Minibinder mutants against a polymerase beta nucleotidyltransferase domain-containing protein

The target is a polymerase beta nucleotidyltransferase domain-containing protein from the Terrabacteria group.

Target sequence: MKNIETIALEVINEYPIKRAAFFGSAARGDMTATSDIDMLVEFLPDTRGILFFSLQIDLEEAFNRTVDLITFDALQHEAKEQFKKNVRQDVRIIYEREN

Starting binder: EEEEEEEEEEEEEEEEDALFRTLLQYFREAIDELKDADDEATRAFLARMIPIVRRKARKGRFGSRVVNRLERLADRVLAR

Here is the predicted structure of the unmutated complex.
Amino acid sequence: MKNIETIALEVINEYPIKRAAFFGSAARGDMTATSDIDMLVEFLPDTRGILFFSLQIDLEEAFNRTVDLITFDALQHEAKEQFKKNVRQDVRIIYEREN
Amino acid sequence: EEEEEEEEEEEEEEEEDALFRTLLQYFREAIDELKDADDEATRAFLARMIPIVRRKARKGRFGSRVVNRLERLADRVLAR
Repeated sequence: MKNIETIALEVINEYPIKRAAFFGSAARGDMTATSDIDMLVEFLPDTRGILFFSLQIDLEEAFNRTVDLITFDALQHEAKEQFKKNVRQDVRIIYEREN
Repeated sequence: EEEEEEEEEEEEEEEEDALFRTLLQYFREAIDELKDADDEATRAFLARMIPIVRRKARKGRFGSRVVNRLERLADRVLAR
């Protein structure tokens, strides 16, 4: 039985991703059996939009759970300050490409 | 007070959620990339994308008009 970080990394290694993180209960380590897995990603430049959906689908299959996938760029520009604050308080980077 | 460098549109004057704009952009790009491939695998992929969009919309972060626009675009592709 693999932990969620290992599962995520196995999927992420197949995508052009600059960095990835958990947030919410996944980052804190207090998920329930039915919790969504909350994730942030940053794709490499010039990445096609279809890969966002492909990644989300692959992650949901690998976890056998719903994934709430958002991008760091979208979060940075989010106008709803309370949502942005809630996400940022519990971010844990699990992957970061050097360059 | 005026927004000297921002457009003043008479649209709904609703703030657009950056998370939604990004999702819409990705969805539009995915539709454009798949529109010429009319086979079962393409339809299946699109059918899996739509629940993702609906789930995000149900969280109440997006206006219903934008959600309806996305659904109409997806329906046009799936109807082929």

All structures and binding effects here are computed predictions, not experimental measurements.

There is reason to expect that Glu15→Ala, Asp17→Ser, Glu33→Asp and Met49→Leu together leave binding about the same as in the starting binder, the initial baseline. Ala15, like the glutamate, makes no steady contact, and Ser17 removes a negative charge near the target's Glu78. In helix 2, Asp33 keeps the salt bridge to target Arg48 but no longer packs against it or Ile50. In helix 3, Leu49 takes over methionine's contact with target Phe53. The binder's Phe45 loses that ring, and its Lys56 loses a salt bridge to target Asp68. Gains and losses may cancel, and the baseline stays.

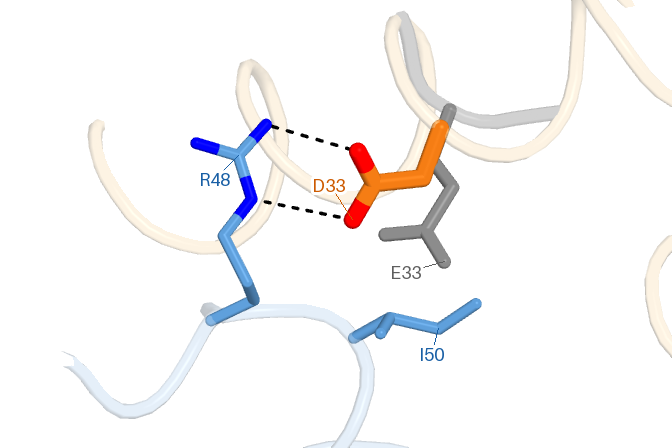
Glu33→Asp beside target Arg48 and Ile50, with the old side chain gray, the new one orange and the target's residues blue. Here and below, any dashes link polar atoms that lie close in one sampled model; the description keeps to bonds found in a majority of the models.

With Thr22→Ile, the prediction is that the binder holds the target about as well as the baseline does. Threonine in helix 2 rests on target Ala74, and the larger, nonpolar isoleucine also reaches Asp73. The extra packing seems to count for little on its own, and the mutation is not kept.

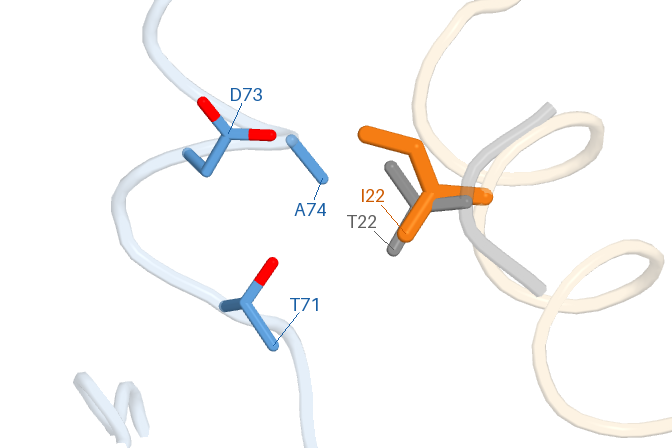
Thr22→Ile with target Thr71, Asp73 and Ala74.

Under Glu16→Asp, Tyr26→Leu and Glu33→Asp, predicted binding is essentially unaffected. Asp16, in a loop, only grazes the target's Glu78 and Lys80. Leu26 in helix 2 covers target Gly49, Phe52 and Phe53 as tyrosine does, giving up only Thr71, and Asp33 again keeps its salt bridge. An aromatic ring appears dispensable at position 26, but the baseline is unchanged.

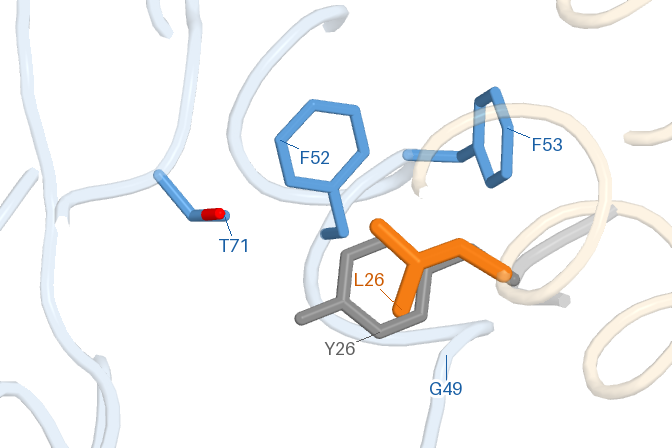
Tyr26→Leu with target Gly49, Phe52, Phe53 and Thr71.

Versus the baseline, Glu29→Ile is predicted to bind worse. The glutamate in helix 2 packs against target Gly49 and hydrogen-bonds to its backbone, whereas isoleucine makes no steady contact. A hydrocarbon side chain cannot satisfy a polar backbone group, which probably explains the loss. Glu29 stays.

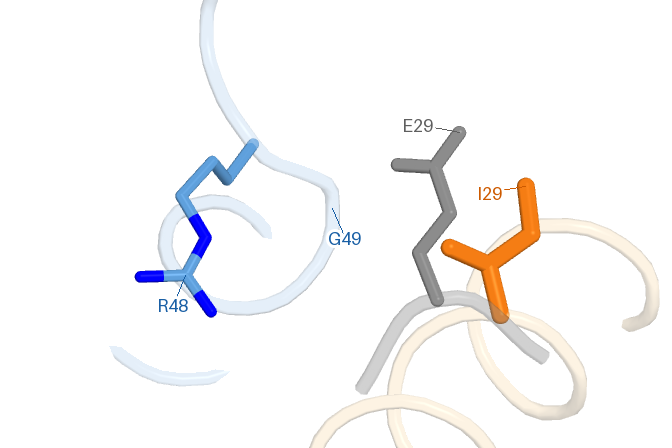
Glu29→Ile near target Arg48 and Gly49.

Combining Thr22→Ile, Leu23→Tyr, Glu33→Asp and Pro51→Gln is expected to make binding stronger. Ile22 now spans the target's Asp73, Ala74 and His77. Position 23 switches from target Phe53 to Phe52, where tyrosine offers ring-against-ring packing, and Asp33 stays paired with target Arg48. The binder's Tyr26 gains a hydrogen bond to target Thr71, while its Leu19 leaves target Ile70 and Phe83. Gln51 makes no steady contact, though replacing proline may steady helix 3. No one mutation can be credited, and all four enter the baseline.

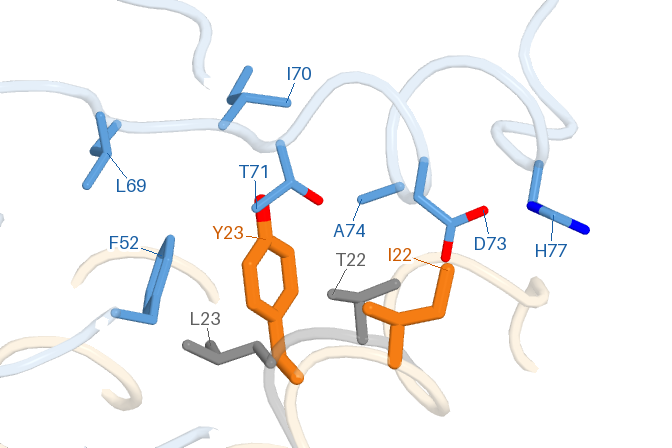
Leu23→Tyr and Thr22→Ile with target residues including Phe52, Asp73, Ala74 and His77.

For the Leu19→Val, Tyr26→Leu and Met49→Tyr mutant, the forecast is far worse binding. In the baseline, Leu19 touches target Ala74, Tyr26 lies across the Gly49, Phe52 and Phe53 patch and bonds to Thr71, and Met49 meets target Phe53. The mutant has no reliable placement on the target, so its contacts cannot be read. Leu26 was tolerated earlier, which casts some suspicion on bulky Tyr49 or β-branched Val19. The set is dropped.

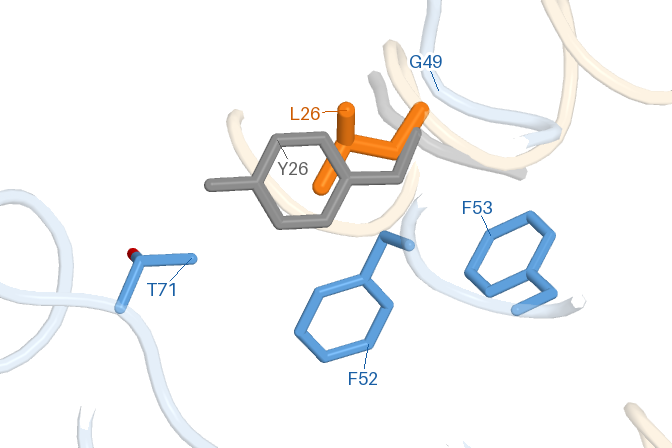
Tyr26→Leu with target Gly49, Phe52, Phe53 and Thr71.

Under Glu29→Arg, Ile52→Leu and Lys56→Leu, modelled binding is much worse, and again the binder's position is uncertain. The original Glu29 and Lys56 hydrogen-bond to the target's backbone at Gly49 and Leu69, and Ile52 in helix 3 packs against target Phe53, Gln56 and Ile57. Leucine cannot make lysine's bond, and Arg29 puts a positive charge near target Arg48. Either could matter, as could the new shape at 52, and none is kept.

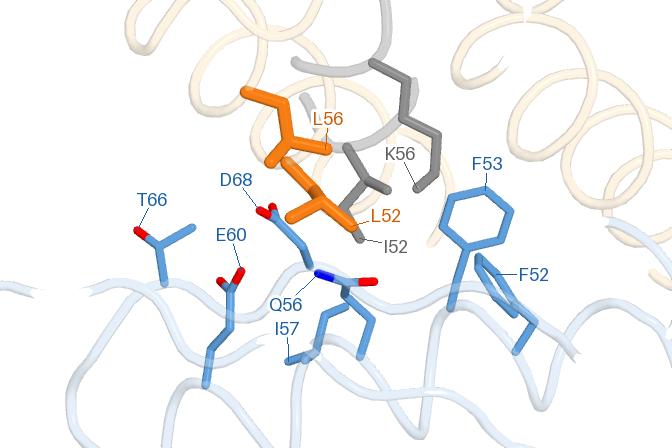
Ile52→Leu and Lys56→Leu with target residues including Phe53, Gln56, Ile57 and Asp68.

Against the baseline, Asp32→Pro is expected to bind far worse. Asp32 forms a salt bridge with target Arg48, which proline only brushes. The binder's Leu34 also loses target Ile50, while Asp33 picks it up. Proline removes the charge and lacks the backbone NH that a helix needs, so it likely distorts helix 2 as well. Asp32 stays.

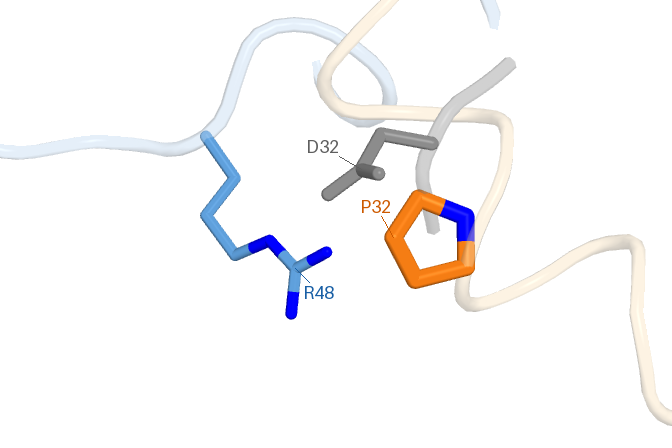
Asp32→Pro beside target Arg48.

There is reason to expect that Leu19→Ala strengthens binding. Leucine, near the start of helix 2, touches target Ala74, and alanine keeps that contact and adds Glu78. The binder's Tyr23 also gains a hydrogen bond to the backbone of target Thr71. The smaller side chain plausibly lets this end of the helix settle closer. Ala19 joins the baseline.

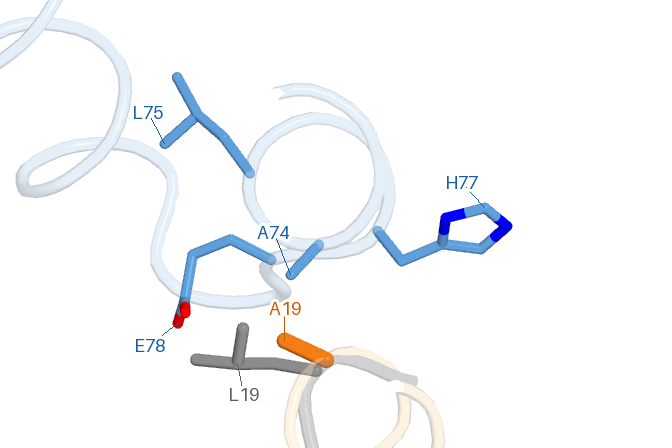
Leu19→Ala with target Ala74, Leu75, His77 and Glu78.

The mutant with Glu8→Ile, Phe20→Gln and Tyr26→Leu comes out as a better predicted binder. Positions 8 and 20 make no steady contact before or after. Leu26 retains target Gly49 and Phe52 but loses the packing and hydrogen bond at Thr71. The binder's Tyr23 trades target Thr71 and Ala74 for Phe53, and its Ile52 loses target Ile57. These contacts do not explain the gain, which may arise within the binder. All three mutations are carried forward.

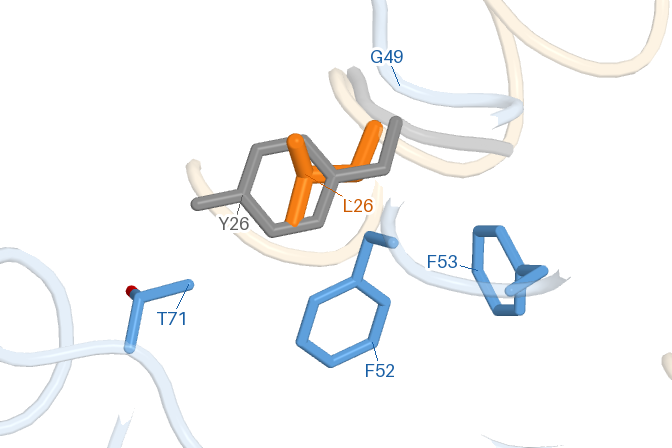
Tyr26→Leu with target Gly49, Phe52, Phe53 and Thr71.

Under Ala18→Glu, Arg21→Val and Glu40→Pro, computed binding is better. Glu18 packs against target His77 as alanine does, now offering a carboxylate to a polar ring, while positions 21 and 40 stay out of contact. Pro40 lies near the start of helix 3, where proline is usually tolerated. The binder's Asp33, Ile52 and Val53 gain packing on target Arg48, Ile57 and Phe53, respectively, though Lys56 loses its backbone bond to target Leu69. The fit may be snugger overall, and the three enter the baseline together.

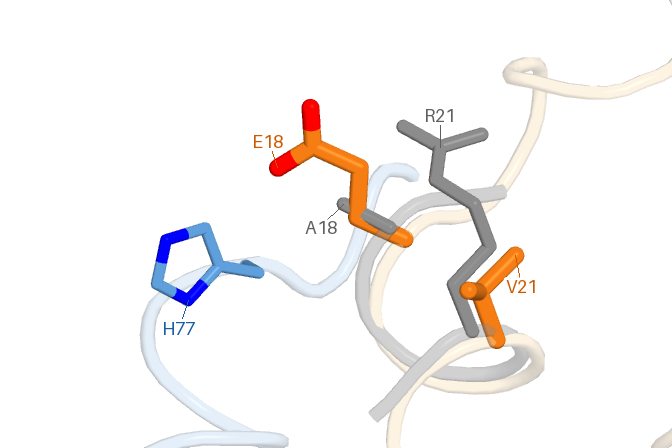
Ala18→Glu and Arg21→Val with target His77.

Versus the baseline, the binder's Arg48→Val is predicted to bind far worse. This helix 3 arginine packs against target Ile57 and forms a salt bridge with Glu60. Valine keeps only the packing, and the binder's Asp33 also stops packing against the target's own Arg48. The lost charge pair is the likeliest cause, so the arginine stays.

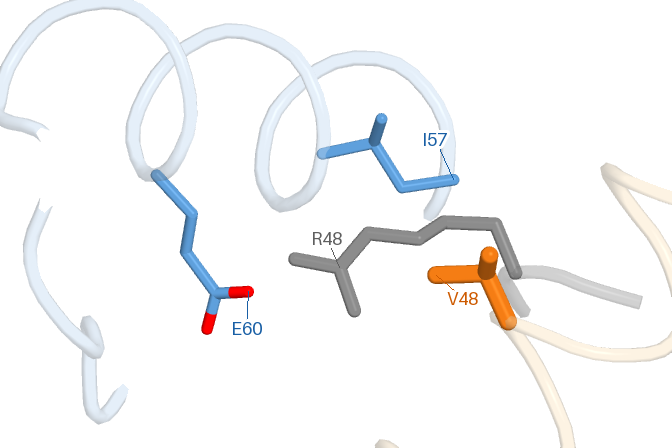
Binder Arg48→Val with target Ile57 and Glu60.

Val67→Ala can be expected to make binding stronger. Neither side chain, in helix 4, touches the target steadily, and the binder's Leu26 and Ala30 actually lose contact with target Phe53. The interface offers no explanation, although alanine suits a helix better than valine and might help the fold. Ala67 is adopted.

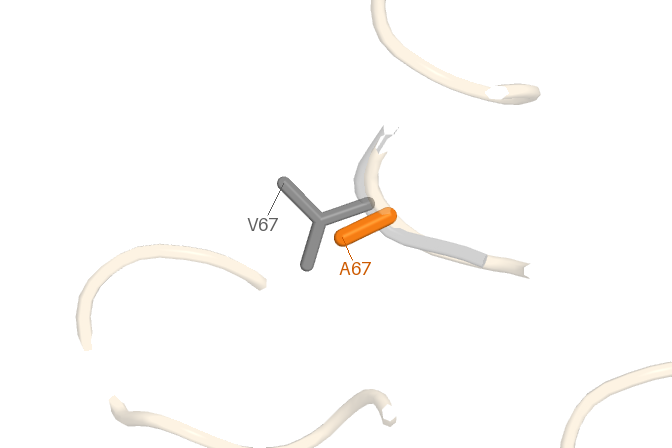
Val67→Ala, with no target residue close enough to be drawn.

With Asp17→Asn, Ala19→Phe and Val21→Leu, the prediction is much poorer binding. Asn17 removes the charge near target Glu78, but exchanges packing on Ala79 for glancing contact with His77, Glu78 and Ala79. Phe19 meets the same target Ala74 and Glu78 as alanine, and Leu21 stays clear. Crowding at 19 would fit the earlier gain from alanine, though this mutant does not isolate it. The baseline stands.

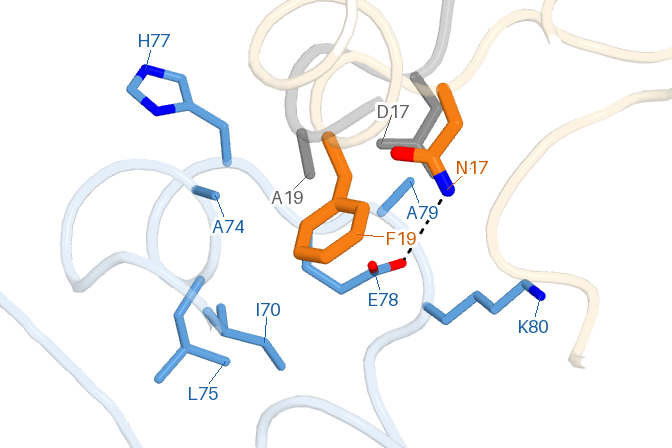
Ala19→Phe and Asp17→Asn with target residues including Ala74, His77, Glu78 and Ala79.

Under Ile52→Val, predicted binding is far worse. Isoleucine packs against target Gln56 and Ile57, while valine, one carbon shorter, reaches only Gln56. The binder's Leu26 and Ala30 regain target Phe53, and Lys56 regains its bond to target Leu69, evidently without compensating. The hydrophobic surface here seems to need isoleucine's reach, and Ile52 stays.

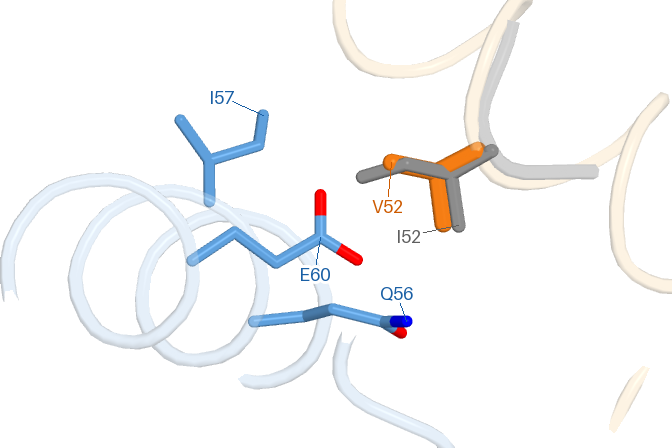
Ile52→Val with target Gln56, Ile57 and Glu60.

Relative to the baseline, Leu34→Ile is modelled as binding worse. Both side chains pack against target Ile50, and the binder's Leu26 and Ala30 again pick up target Phe53, so no lost contact accounts for the drop. Branching next to the backbone may sit less well in helix 2. Leu34 is retained.

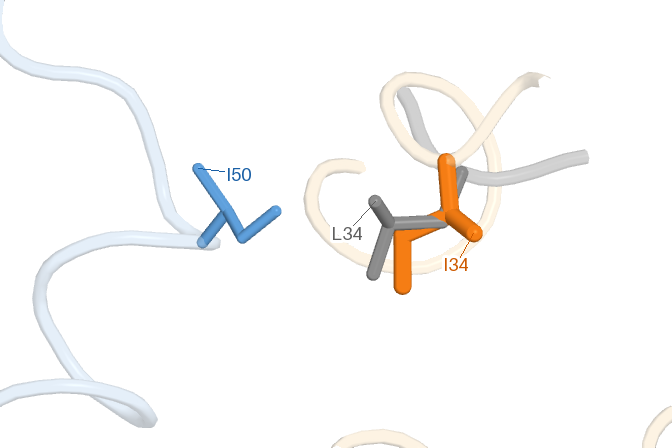
Leu34→Ile beside target Ile50.

There is reason to expect that Glu16→Asp, Phe62→Leu and Leu70→Met make binding neither stronger nor weaker. These positions, two in loops and one in helix 4, have no steady target contact in either form. The backbone of the binder's Gly60 gains a hydrogen bond to target Lys80, and its Val53 loses target Phe53. The swaps are mild and are not carried forward.

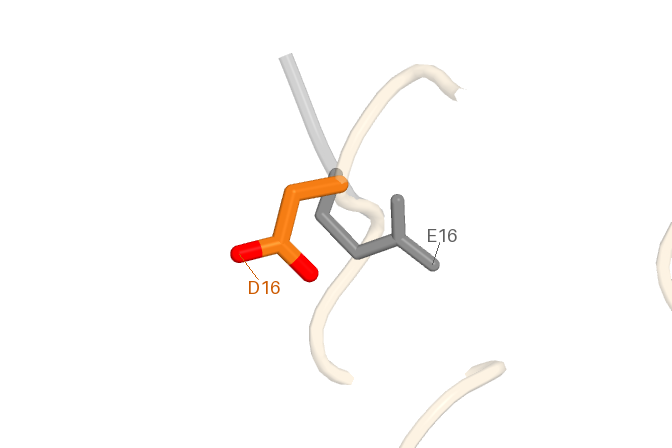
Glu16→Asp, with no target residue near enough to be drawn.

The Glu29→Ser mutant is predicted to bind about the same as the baseline. Serine preserves the hydrogen bond to the backbone of target Gly49, and the binder's Ala30 now packs against that glycine. Set beside the isoleucine result, this suggests that the bond matters more than charge or length. The baseline keeps Glu29.

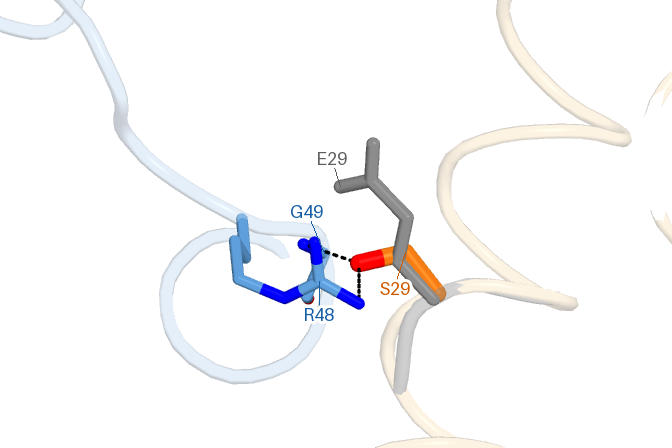
Glu29→Ser near target Arg48 and Gly49.

The best design is the baseline reached with Val67→Ala, predicted to bind far better than the start and with a confidently modelled interface. It carries Glu8→Ile, Ala18→Glu, Leu19→Ala, Phe20→Gln, Arg21→Val, Thr22→Ile, Leu23→Tyr, Tyr26→Leu, Glu33→Asp, Glu40→Pro, Pro51→Gln and Val67→Ala.

Final binder: EEEEEEEIEEEEEEEEDEAQVIYLQLFREAIDDLKDADDPATRAFLARMIQIVRRKARKGRFGSRVANRLERLADRVLAR

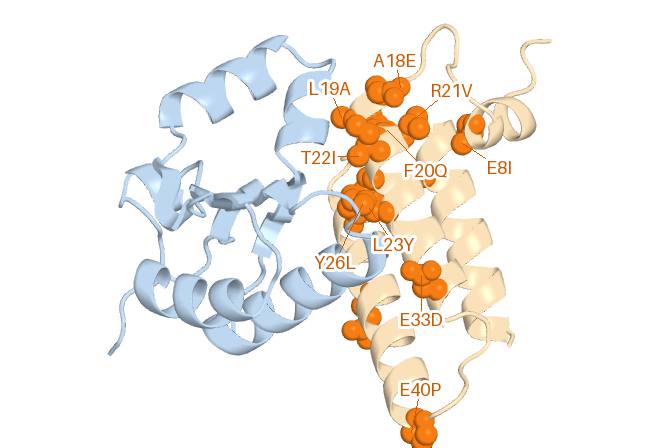
The whole final complex, with the target pale blue, the binder pale orange and side chains that differ from the start as orange spheres.

The predictions favor a binder whose helices 2 and 3 cover the target's hydrophobic Ile50, Phe52, Phe53 and Ile57. Binder Tyr23, Leu26, Phe27, Ala30, Leu34, Phe45, Met49, Ile52 and Val53 do this, and shape matters, with isoleucine preferred to valine at 52 and leucine to isoleucine at 34. Facing target Ala74, position 19 is best small, with Glu18 and Ile22 alongside reaching target His77.

Around that patch, the predictions favor a hydrogen-bonding side chain at 29 for the target's Gly49 backbone, acidic residues at 32 and 33 near target Arg48, and arginine at binder position 48 for target Glu60. The binder's Arg55, Lys56, Lys59 and Arg61 add salt bridges across the target's acidic Glu60, Asp68 and Asp36. They disfavor proline within helix 2, nonpolar replacements for these polar partners and, less certainly, large aromatic rings at 19 or 49.